The target is a bacterial transcriptional regulator of the AraC family, possibly a single domain of it. Its site is a largely helical surface, bordered by loops and strands, with both hydrophobic and acidic patches.

Target sequence: MDKTIKTELGNIQKVKVEKMYFLYTEVANDPESQQAAWPQFEASFPSLTGRKMFGLDYDDRKAYRVCSLVLDQDEGETYGLDQFEFEGGDYMRLRLNFEPPKLYEMIGPAYGLLIGQYEDSIDWSLPFIEQYKAHNILDIMVPVKGEE

The binder is an antibody Fv with a heavy chain (HC) and a light chain (LC).

Starting design: VH: EVKLHQSGAELVNPGASVKISCKAPGYKSTLALVEWVKQRPGHGLEWIGEIVPPRGRINYNEKFKDKATFTADTSSNTAYMQLSSLTSDDSAVYYCAKSRIEYWGQGTTVTVSS VL: DIELTQSPSSMYASLGERVTITCKASQDIYGFLNWFQQKPGKSPKTLIYHANILMDGVPSRFSGSGSGQDYSLIISSLEFEDMGIYYCLQNFQFPFTFGGGTKLELK

This is the structural model for those sequences.
């Protein structure tokens, strides 16, 4: 499969996103609403240690979900948040490595590159995924249609 | 594969409007990023803006926000640009482009009569 | 807005000559630079996207290089059909902007 592309931002790789269970809050899909949502969401938890944070961009609903994986140590606690099950899918991933705030400025260009490269393959029924791996590492992922 | 096909040349009066179409041929193609570009004889190229039909997003160059209006019809895989209140400065060749300006249409010449 | 400055604005070159055209951006654009060719009366044809990736069907004598603010298009051995105007374009940040062009003529 020759859809892997080397770019100045890193390699674009096909990945399988597995089923995930999330605690979440949903906000309007605009930069201001997204920026305001993260501190409030993070404040719901007694500790951020070990938490895996995701942003899910639902284009067809103009909505954005700030998400954290449900962890075994939560023992069913919801912290007053909603839950949902994300089924996963096939994604094209670009890993950004920049110091904030530059890291966040690169999200738009990264989506533009991914959408442009895979324009005919994108599954617009699935959310785009932002996975926050570290303070300077952000995975940008766009869903692609399965090979069936 | 044929990339983009634009509607034909237009000769119009000042003050009128025109609507230029841009179609991606192919039964599996999806227009997800469409750019519009203006080229005047002896002048440079200018980006008019971008439409992202699946996201319902439009980004106009501020310079053109009162001149151009983008629409799209996903069922026919066609993007449109309407130019309004035409003047002689609007006489140009207009291109659509796909995938953040990797593939170009053949161009549509608009001539605004004096 | 990000300005792109192309050099030279025009040039004459001989068949078989190595040709280099440069494009300087007013800020870092992280490889978000395309090169395209336009022949008189024709629509543009993209040669290179994302600084150095060759479009399908473009001859291997064309290549791109550069990063940050400084980019180059190279034709390793000029052929007659390479005459025309070459442009760079940045698609990093709105508004997308174009270089002023480089007219390449046979000596």
């Amino acid at each position: 499969m020759d859809k892997t592309i080397k770019t100045e931002l890193g390699n674009i790789q096909k990945v399988k996103v597995e089923k995930m269970y999330f605690l979440y809050t949903e906000v309007a899909n605009d930069p201001e609403s997204q920026q305001a949502a993260w501190p409030q969401f993070e404040a719901s938890f007694p500790s951020l240690t070990g938490r895996k944070m995701f942003g899910l961009d639902y284009d067809d609903r103009k909505a954005y979900r700030v998400c954290s994986l449900v962890l075994d140590q939560d023992e069913g606690e919801t912290y007053g948040l909603d839950q949902f099950e994300f089924e996963g899918g096939d994604y094209m991933r670009l890993r950004l490595n920049f110091e904030p705030p530059k890291l966040y400025e690169m999200i738009g260009p990264a989506y533009g590159l991914l959408i442009g490269q895979y324009e005919d393959s994108i599954d617009w029924s699935l959310p785009f995924i932002e996975q926050y791996k570290a303070h300077n590492i952000l995975d940008i992922m766009v869903p692609v249609k399965g090979e069936e | 594969e044929v990339k983009l096909h634009q509607s034909g040349a237009e000769l119009v009066n000042p003050g009128a409007s025109v609507k230029i179409s841009c179609k991606a041929p192919g039964y599996k193609s999806t227009l997800a990023l469409v750019e519009w570009v203006k080229q005047r004889p002896g002048h440079g190229l200018e980006w008019i803006g971008e439409i992202v039909p699946p996201r319902g997003r439009i980004n106009y160059n501020e310079k053109f926000k009162d001149k151009a209006t983008f629409t799209a019809d996903t069922s026919s895989n066609t993007a449109y640009m309407q130019l309004s209140s035409l003047t002689s400065d609007d006489s140009a060749v207009y291109y659509c482009a796909k995938s953040r300006i990797e593939y170009w249409g053949q161009g549509t010449t608009v001539t605004v009569s004096s | 807005d990000i300005e792109l400055t192309q050099s030279p604005s025009s040039m004459y070159a001989s068949l078989g000559e190595r040709v280099t055209i440069t494009c300087k951006a007013s800020q870092d654009i992280y490889g978000f630079l395309n090169w395209f060719q336009q022949k008189p009366g024709k629509s543009p044809k993209t040669l290179i996207y994302h600084a150095n990736i060759l479009m399908d069907g473009v001859p291997s004598r064309f290549s791109g290089s550069g990063s940050g603010q400084d980019y180059s298009l190279i034709i390793s051995s000029l052929e007659f059909e390479d005459m025309g105007i070459y442009y760079c374009l940045q698609n990093f940040q709105f508004p997308f902007t174009f270089g002023g062009g480089t007219k390449l003529e046979l000596k």

Numbering runs sequentially along each chain, not by an antibody scheme. All structures and binding outcomes here are computed predictions, and none comes from an assay.

## Trial 1

Does LC F32N/I53V improve binding to the target?

Prediction: No, it is a regression. LC Phe32, in CDR-L1, lies against target Leu9, Pro109 and Leu113, whereas the small, polar asparagine only grazes Leu113. Valine loses LC Ile53's faint contacts, and LC Tyr49 and His50 lose hydrogen bonds. Uncovering the hydrophobic patch is a plausible cost, though neither substitution is tested alone.

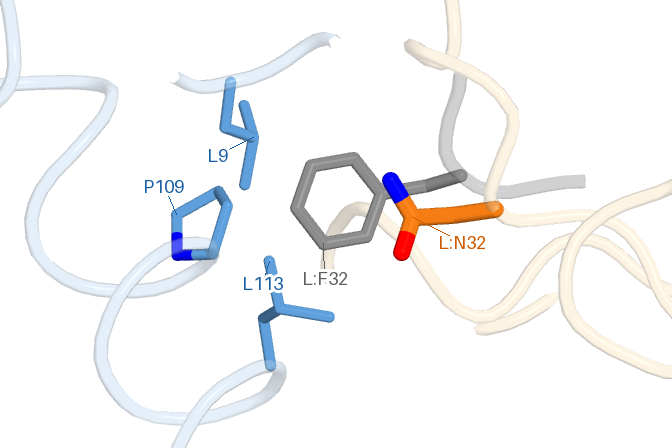
LC F32N beside target Leu9, Pro109 and Leu113, with the old side chain gray, the new one orange and target residues blue. In every panel, a dashed line is a polar contact in that particular model; the description keeps to bonds found in a majority of the models.

## Trial 2

Is HC V52L with LC I53N/F92L deleterious to binding?

Prediction: No, it is advantageous, and the variant becomes the running best. In CDR-L2, LC Asn53 hydrogen-bonds to the backbone of target Lys6, which an isoleucine side chain cannot do. HC Leu52 just reaches target Ile115 and Trp124, while LC Leu92 keeps phenylalanine's partners, target Met106 and Pro109. HC Leu33 and Glu102 also gain contacts, so the benefit may be shared.

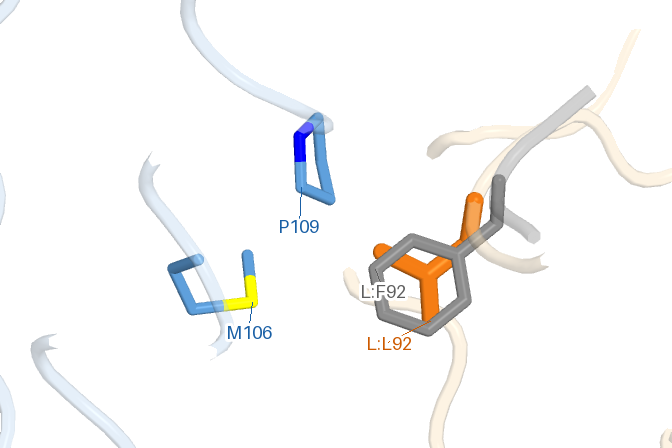
LC F92L beside target Met106 and Pro109.

## Trial 3

Does LC Y30R/N53W make the binder less effective?

Prediction: Yes, far less effective. Before the change, LC Tyr30 rests on target Phe98 and Met106, and LC Asn53 bonds to the target backbone. The variant cannot be placed reliably, so its contacts are unknown. A charge at a hydrophobic patch and a bulky ring at a polar contact could each be harmful.

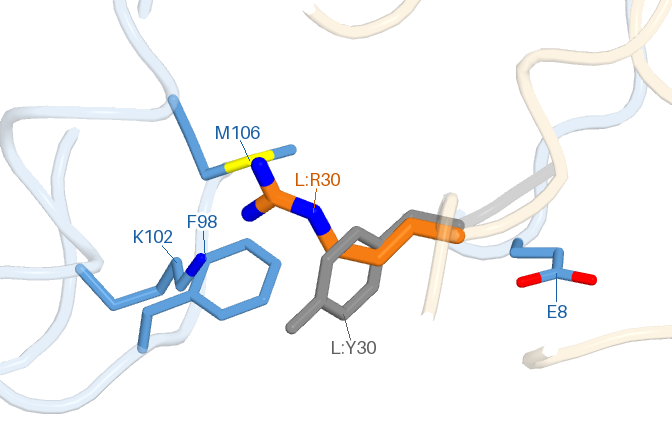
LC Y30R, laid onto the earlier design's pose, with target Glu8, Phe98, Lys102 and Met106.

## Trial 4

Does HC I101F with LC L92F retain, exceed or fall short of the running best's binding?

Prediction: It exceeds it, and both substitutions carry forward. The restored LC Phe92, in CDR-L3, meets target Met106 and Pro109 as leucine does, perhaps covering them more fully. HC position 101 makes no lasting target contact with either side chain, and some HC contacts elsewhere disappear. The contacts do not explain this gain.

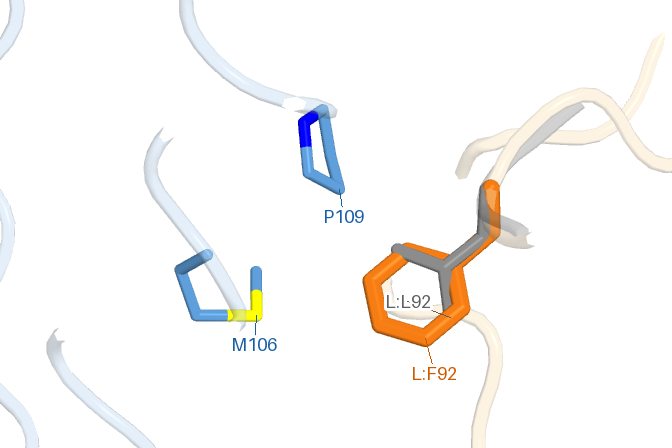
LC L92F beside target Met106 and Pro109.

## Trial 5

Does LC Y49I/N53H/F92M represent an improvement in binding?

Prediction: No, a regression. The framework residue LC Tyr49 leans on target Ile5, while isoleucine merely brushes target Gln117. LC His53 picks up target Ile5 but gives up the backbone hydrogen bond, and LC Met92 holds target Pro109 without Met106. Any of these losses could contribute.

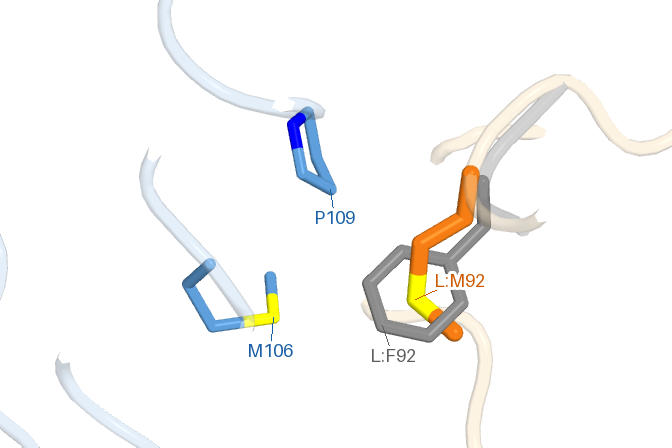
LC F92M beside target Met106 and Pro109.

## Trial 6

Is HC E102G deleterious to binding?

Prediction: No, it is about neutral, and is not kept. HC Glu102, in CDR-H3, only skims target Gly116 and Gln117. Glycine loses that touch, while LC Tyr49 gains a hydrogen bond to target Gln117. The glutamate appears to contribute little.

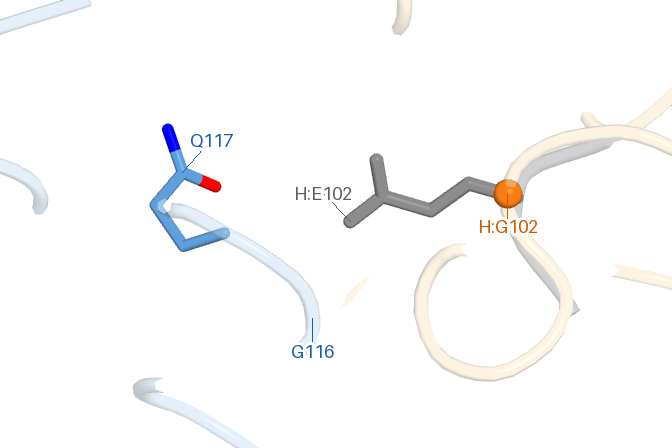
HC E102G beside target Gly116 and Gln117.

## Trial 7

Does HC L33V/K98I with LC F32L render the binder less effective?

Prediction: Yes, less effective. Isoleucine cannot replace HC Lys98's salt bridges to target Glu119 and Asp120, although HC Lys28 takes up both acids. HC Val33 has only a slight hold on target Ile115, and LC Leu32 scarcely reaches the patch that phenylalanine covers. Looser packing may matter as much as the lost charge.

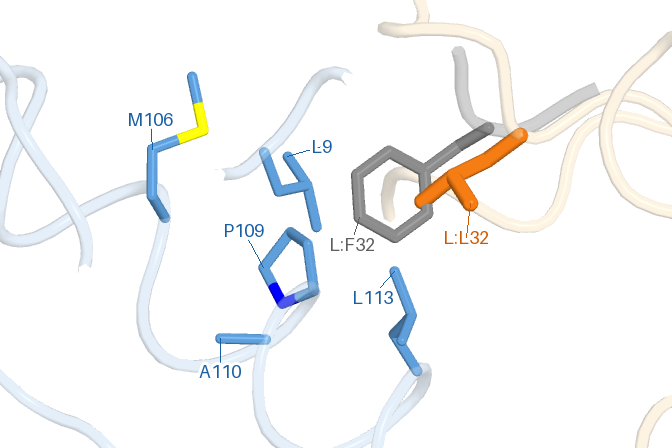
LC F32L beside target Leu9, Pro109 and Leu113.

## Trial 8

Does LC F32W retain, exceed or fall short of the running best's binding?

Prediction: It falls far short. Phenylalanine's fit against target Leu9, Pro109 and Leu113 gives way to a complex with no dependable arrangement. Tryptophan is also aromatic, so this lone substitution suggests that the space cannot accommodate a larger ring system.

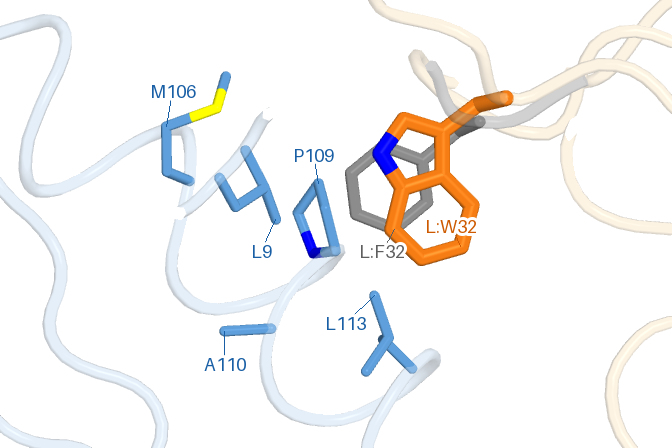
LC F32W beside target Leu9, Pro109, Ala110 and Leu113.

## Trial 9

Does HC P54G with LC F92W improve binding?

Prediction: No, it is a large regression. In the running best, HC Pro54 sits against target Trp124, and LC Phe92 against target Met106 and Pro109. The variant's placement is too uncertain to read. Glycine may loosen CDR-H2, tryptophan may crowd the target helix, or both.

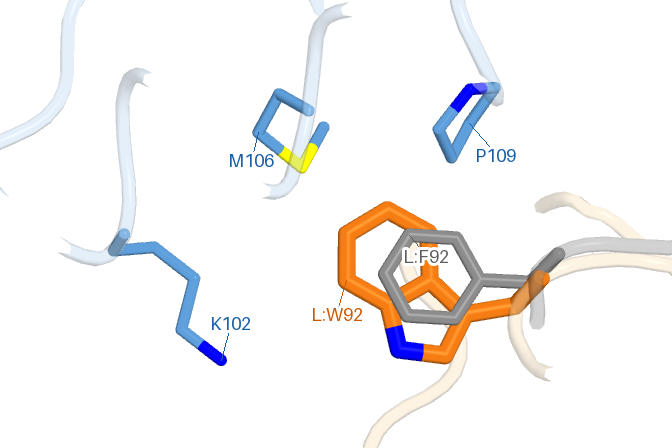
LC F92W beside target Lys102, Met106 and Pro109.

## Trial 10

Is HC A32I deleterious to binding?

Prediction: Yes, severely. Like alanine, isoleucine at this CDR-H1 position contacts target Glu119 and Trp124 and bonds to Glu119 through its backbone. However, HC Thr30 loses its hydrogen bond to target Asp120, and HC Arg100 leaves target Gly112. The branched side chain probably displaces other parts of the interface while preserving its own contacts.

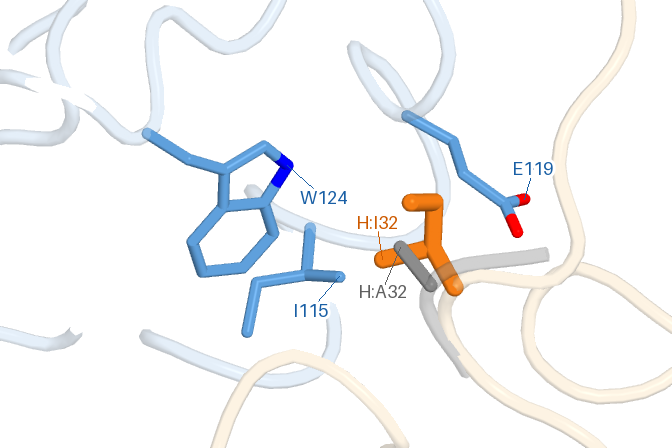
HC A32I beside target Ile115, Glu119 and Trp124.

## Trial 11

Does HC R55E make the binder less effective?

Prediction: Yes, far less effective. HC Arg55, in CDR-H2, forms a salt bridge with target Asp57, bonds to its backbone, and lies along target Asp59, Trp124 and Phe128. With glutamate, no trustworthy binding geometry emerges. A shorter, negative side chain is likely repelled by these aspartates.

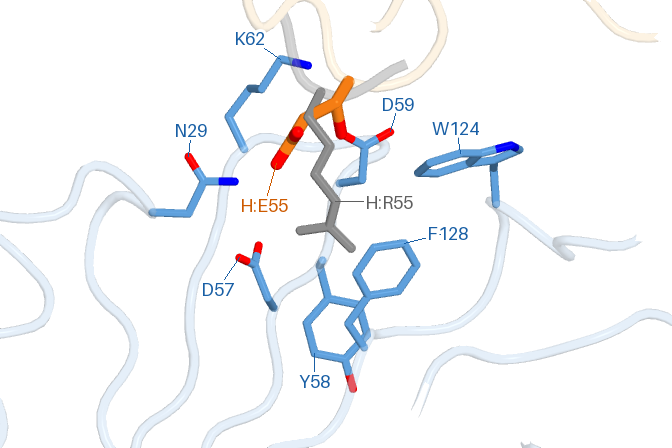
HC R55E beside target Asp57, Asp59, Trp124 and Phe128.

## Trial 12

Does HC L31I/L33F/K98N retain, exceed or fall short of the running best's binding?

Prediction: It roughly retains it, and is not adopted. HC position 31 stays marginal, and HC Phe33 still meets target Ile115 but loses the backbone bond to target Glu119. HC Asn98 replaces lysine's salt bridges with a hydrogen bond to that glutamate. The charge may therefore be dispensable, though new LC contacts with target Ile5 and Lys6 could be compensating.

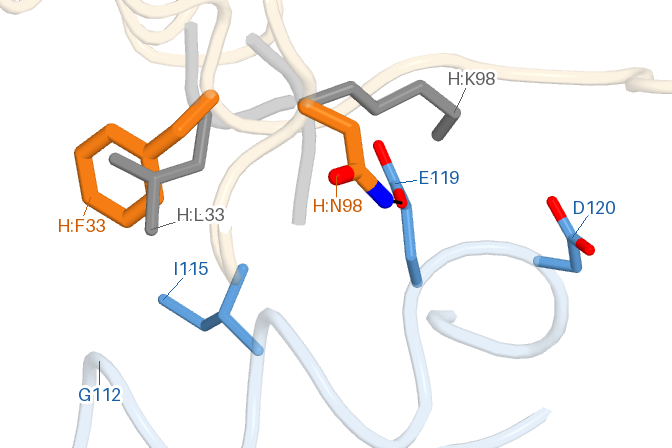
HC L33F/K98N beside target Ile115, Glu119 and Asp120.

## Trial 13

Does HC E102R represent an improvement in binding?

Prediction: Yes, and the variant becomes the running best. Where glutamate hardly makes contact, arginine hydrogen-bonds to the backbones of target Gly116 and Gln117 and rests against Gln117. Since removing the acid with glycine is neutral, the gain probably comes from arginine's reach and hydrogen-bond donors.

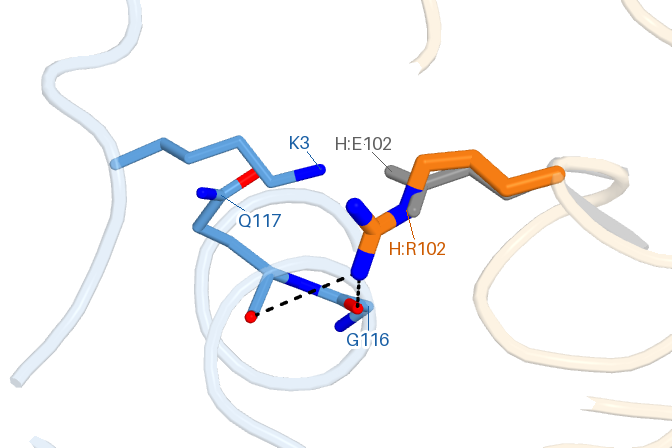
HC E102R beside target Lys3, Gly116 and Gln117.

## Trial 14

Is HC R57L with LC Y30G deleterious to binding?

Prediction: Yes, strongly. HC Arg57 hydrogen-bonds to target Asn29 and pairs with target Asp57, whereas leucine only grazes target Gly108. Glycine removes the LC Tyr30 ring from target Phe98 and Met106. Both chains lose a foothold, and the effects cannot be separated.

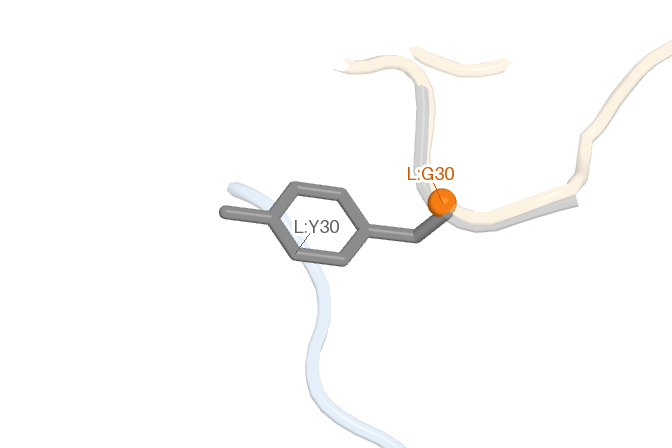
LC Y30G, with the old binder laid onto the new pose and no target residue near enough to draw.

## Trial 15

Does LC Y30N/F32L/D56N render the binder less effective?

Prediction: Yes, much less effective. LC Asn30 keeps target Met106 and bonds to target Lys102, but loses Phe98. LC Leu32 holds only target Leu9, and LC Asn56 forfeits a salt bridge to target Lys3. New polar contacts, including LC Asp28 with target Lys102, seem unable to offset these losses.

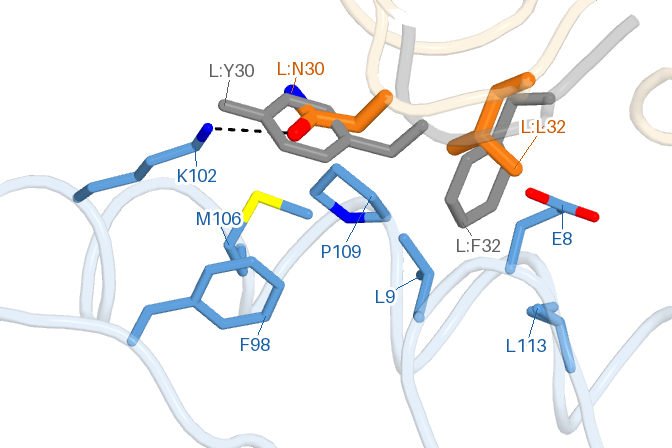
LC Y30N/F32L beside target Leu9, Phe98, Lys102, Met106, Pro109 and Leu113.

## Trial 16

Does LC Y30R/Y49D retain, exceed or fall short of the running best's binding?

Prediction: It falls far short. LC Arg30 still touches target Phe98, but loses Met106 and brings positive charge near target Lys102. LC Asp49 gives up target Ile5, and HC Arg55 loses its salt bridge. Repulsion and reduced packing may together shift the binder.

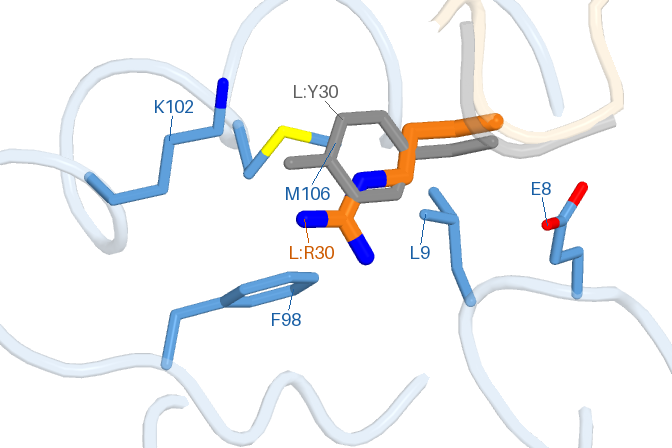
LC Y30R beside target Phe98, Lys102 and Met106.

## What the target wants

The overall best comes from trial 13 and is predicted to bind far better than the start. It carries HC V52L/I101F/E102R and LC I53N.

Final design: VH: EVKLHQSGAELVNPGASVKISCKAPGYKSTLALVEWVKQRPGHGLEWIGEILPPRGRINYNEKFKDKATFTADTSSNTAYMQLSSLTSDDSAVYYCAKSRFRYWGQGTTVTVSS VL: DIELTQSPSSMYASLGERVTITCKASQDIYGFLNWFQQKPGKSPKTLIYHANNLMDGVPSRFSGSGSGQDYSLIISSLEFEDMGIYYCLQNFQFPFTFGGGTKLELK

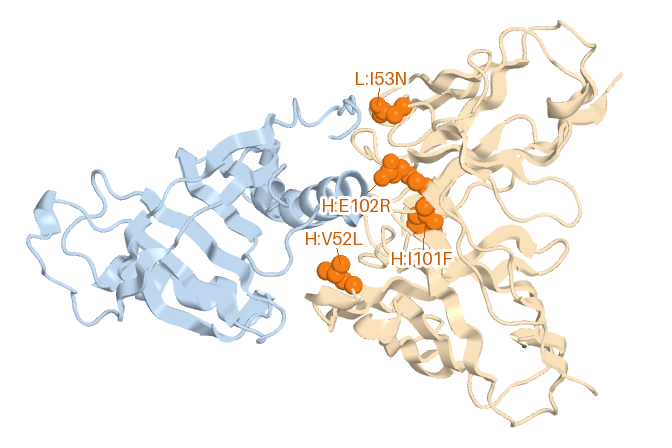
The final complex, with the target pale blue, the binder pale orange and side chains that differ from the start as orange spheres.

The predictions favor aromatic cover of the target's hydrophobic patch: LC Tyr30 on target Phe98 and Met106, LC Phe32 on target Leu9, Pro109 and Leu113, and LC Phe92 alongside, where leucine also appears workable.

Around the target's acids, they favor HC Arg55 and, less certainly, HC Arg57 near target Asp57. Beside target Glu119 they favor a small HC Ala32 and a hydrogen-bond donor at HC 98, with a sizeable hydrophobic residue at HC 33 covering target Ile115. Exposed target backbone suits HC Arg102 and probably LC Asn53, although only the arginine is tested alone.

The clearest things to avoid are tryptophan at LC 32, branched bulk at HC 32 and negative charge at HC 55. Combined substitutions also argue against shrinking LC Phe32 or replacing LC Tyr30 or Tyr49.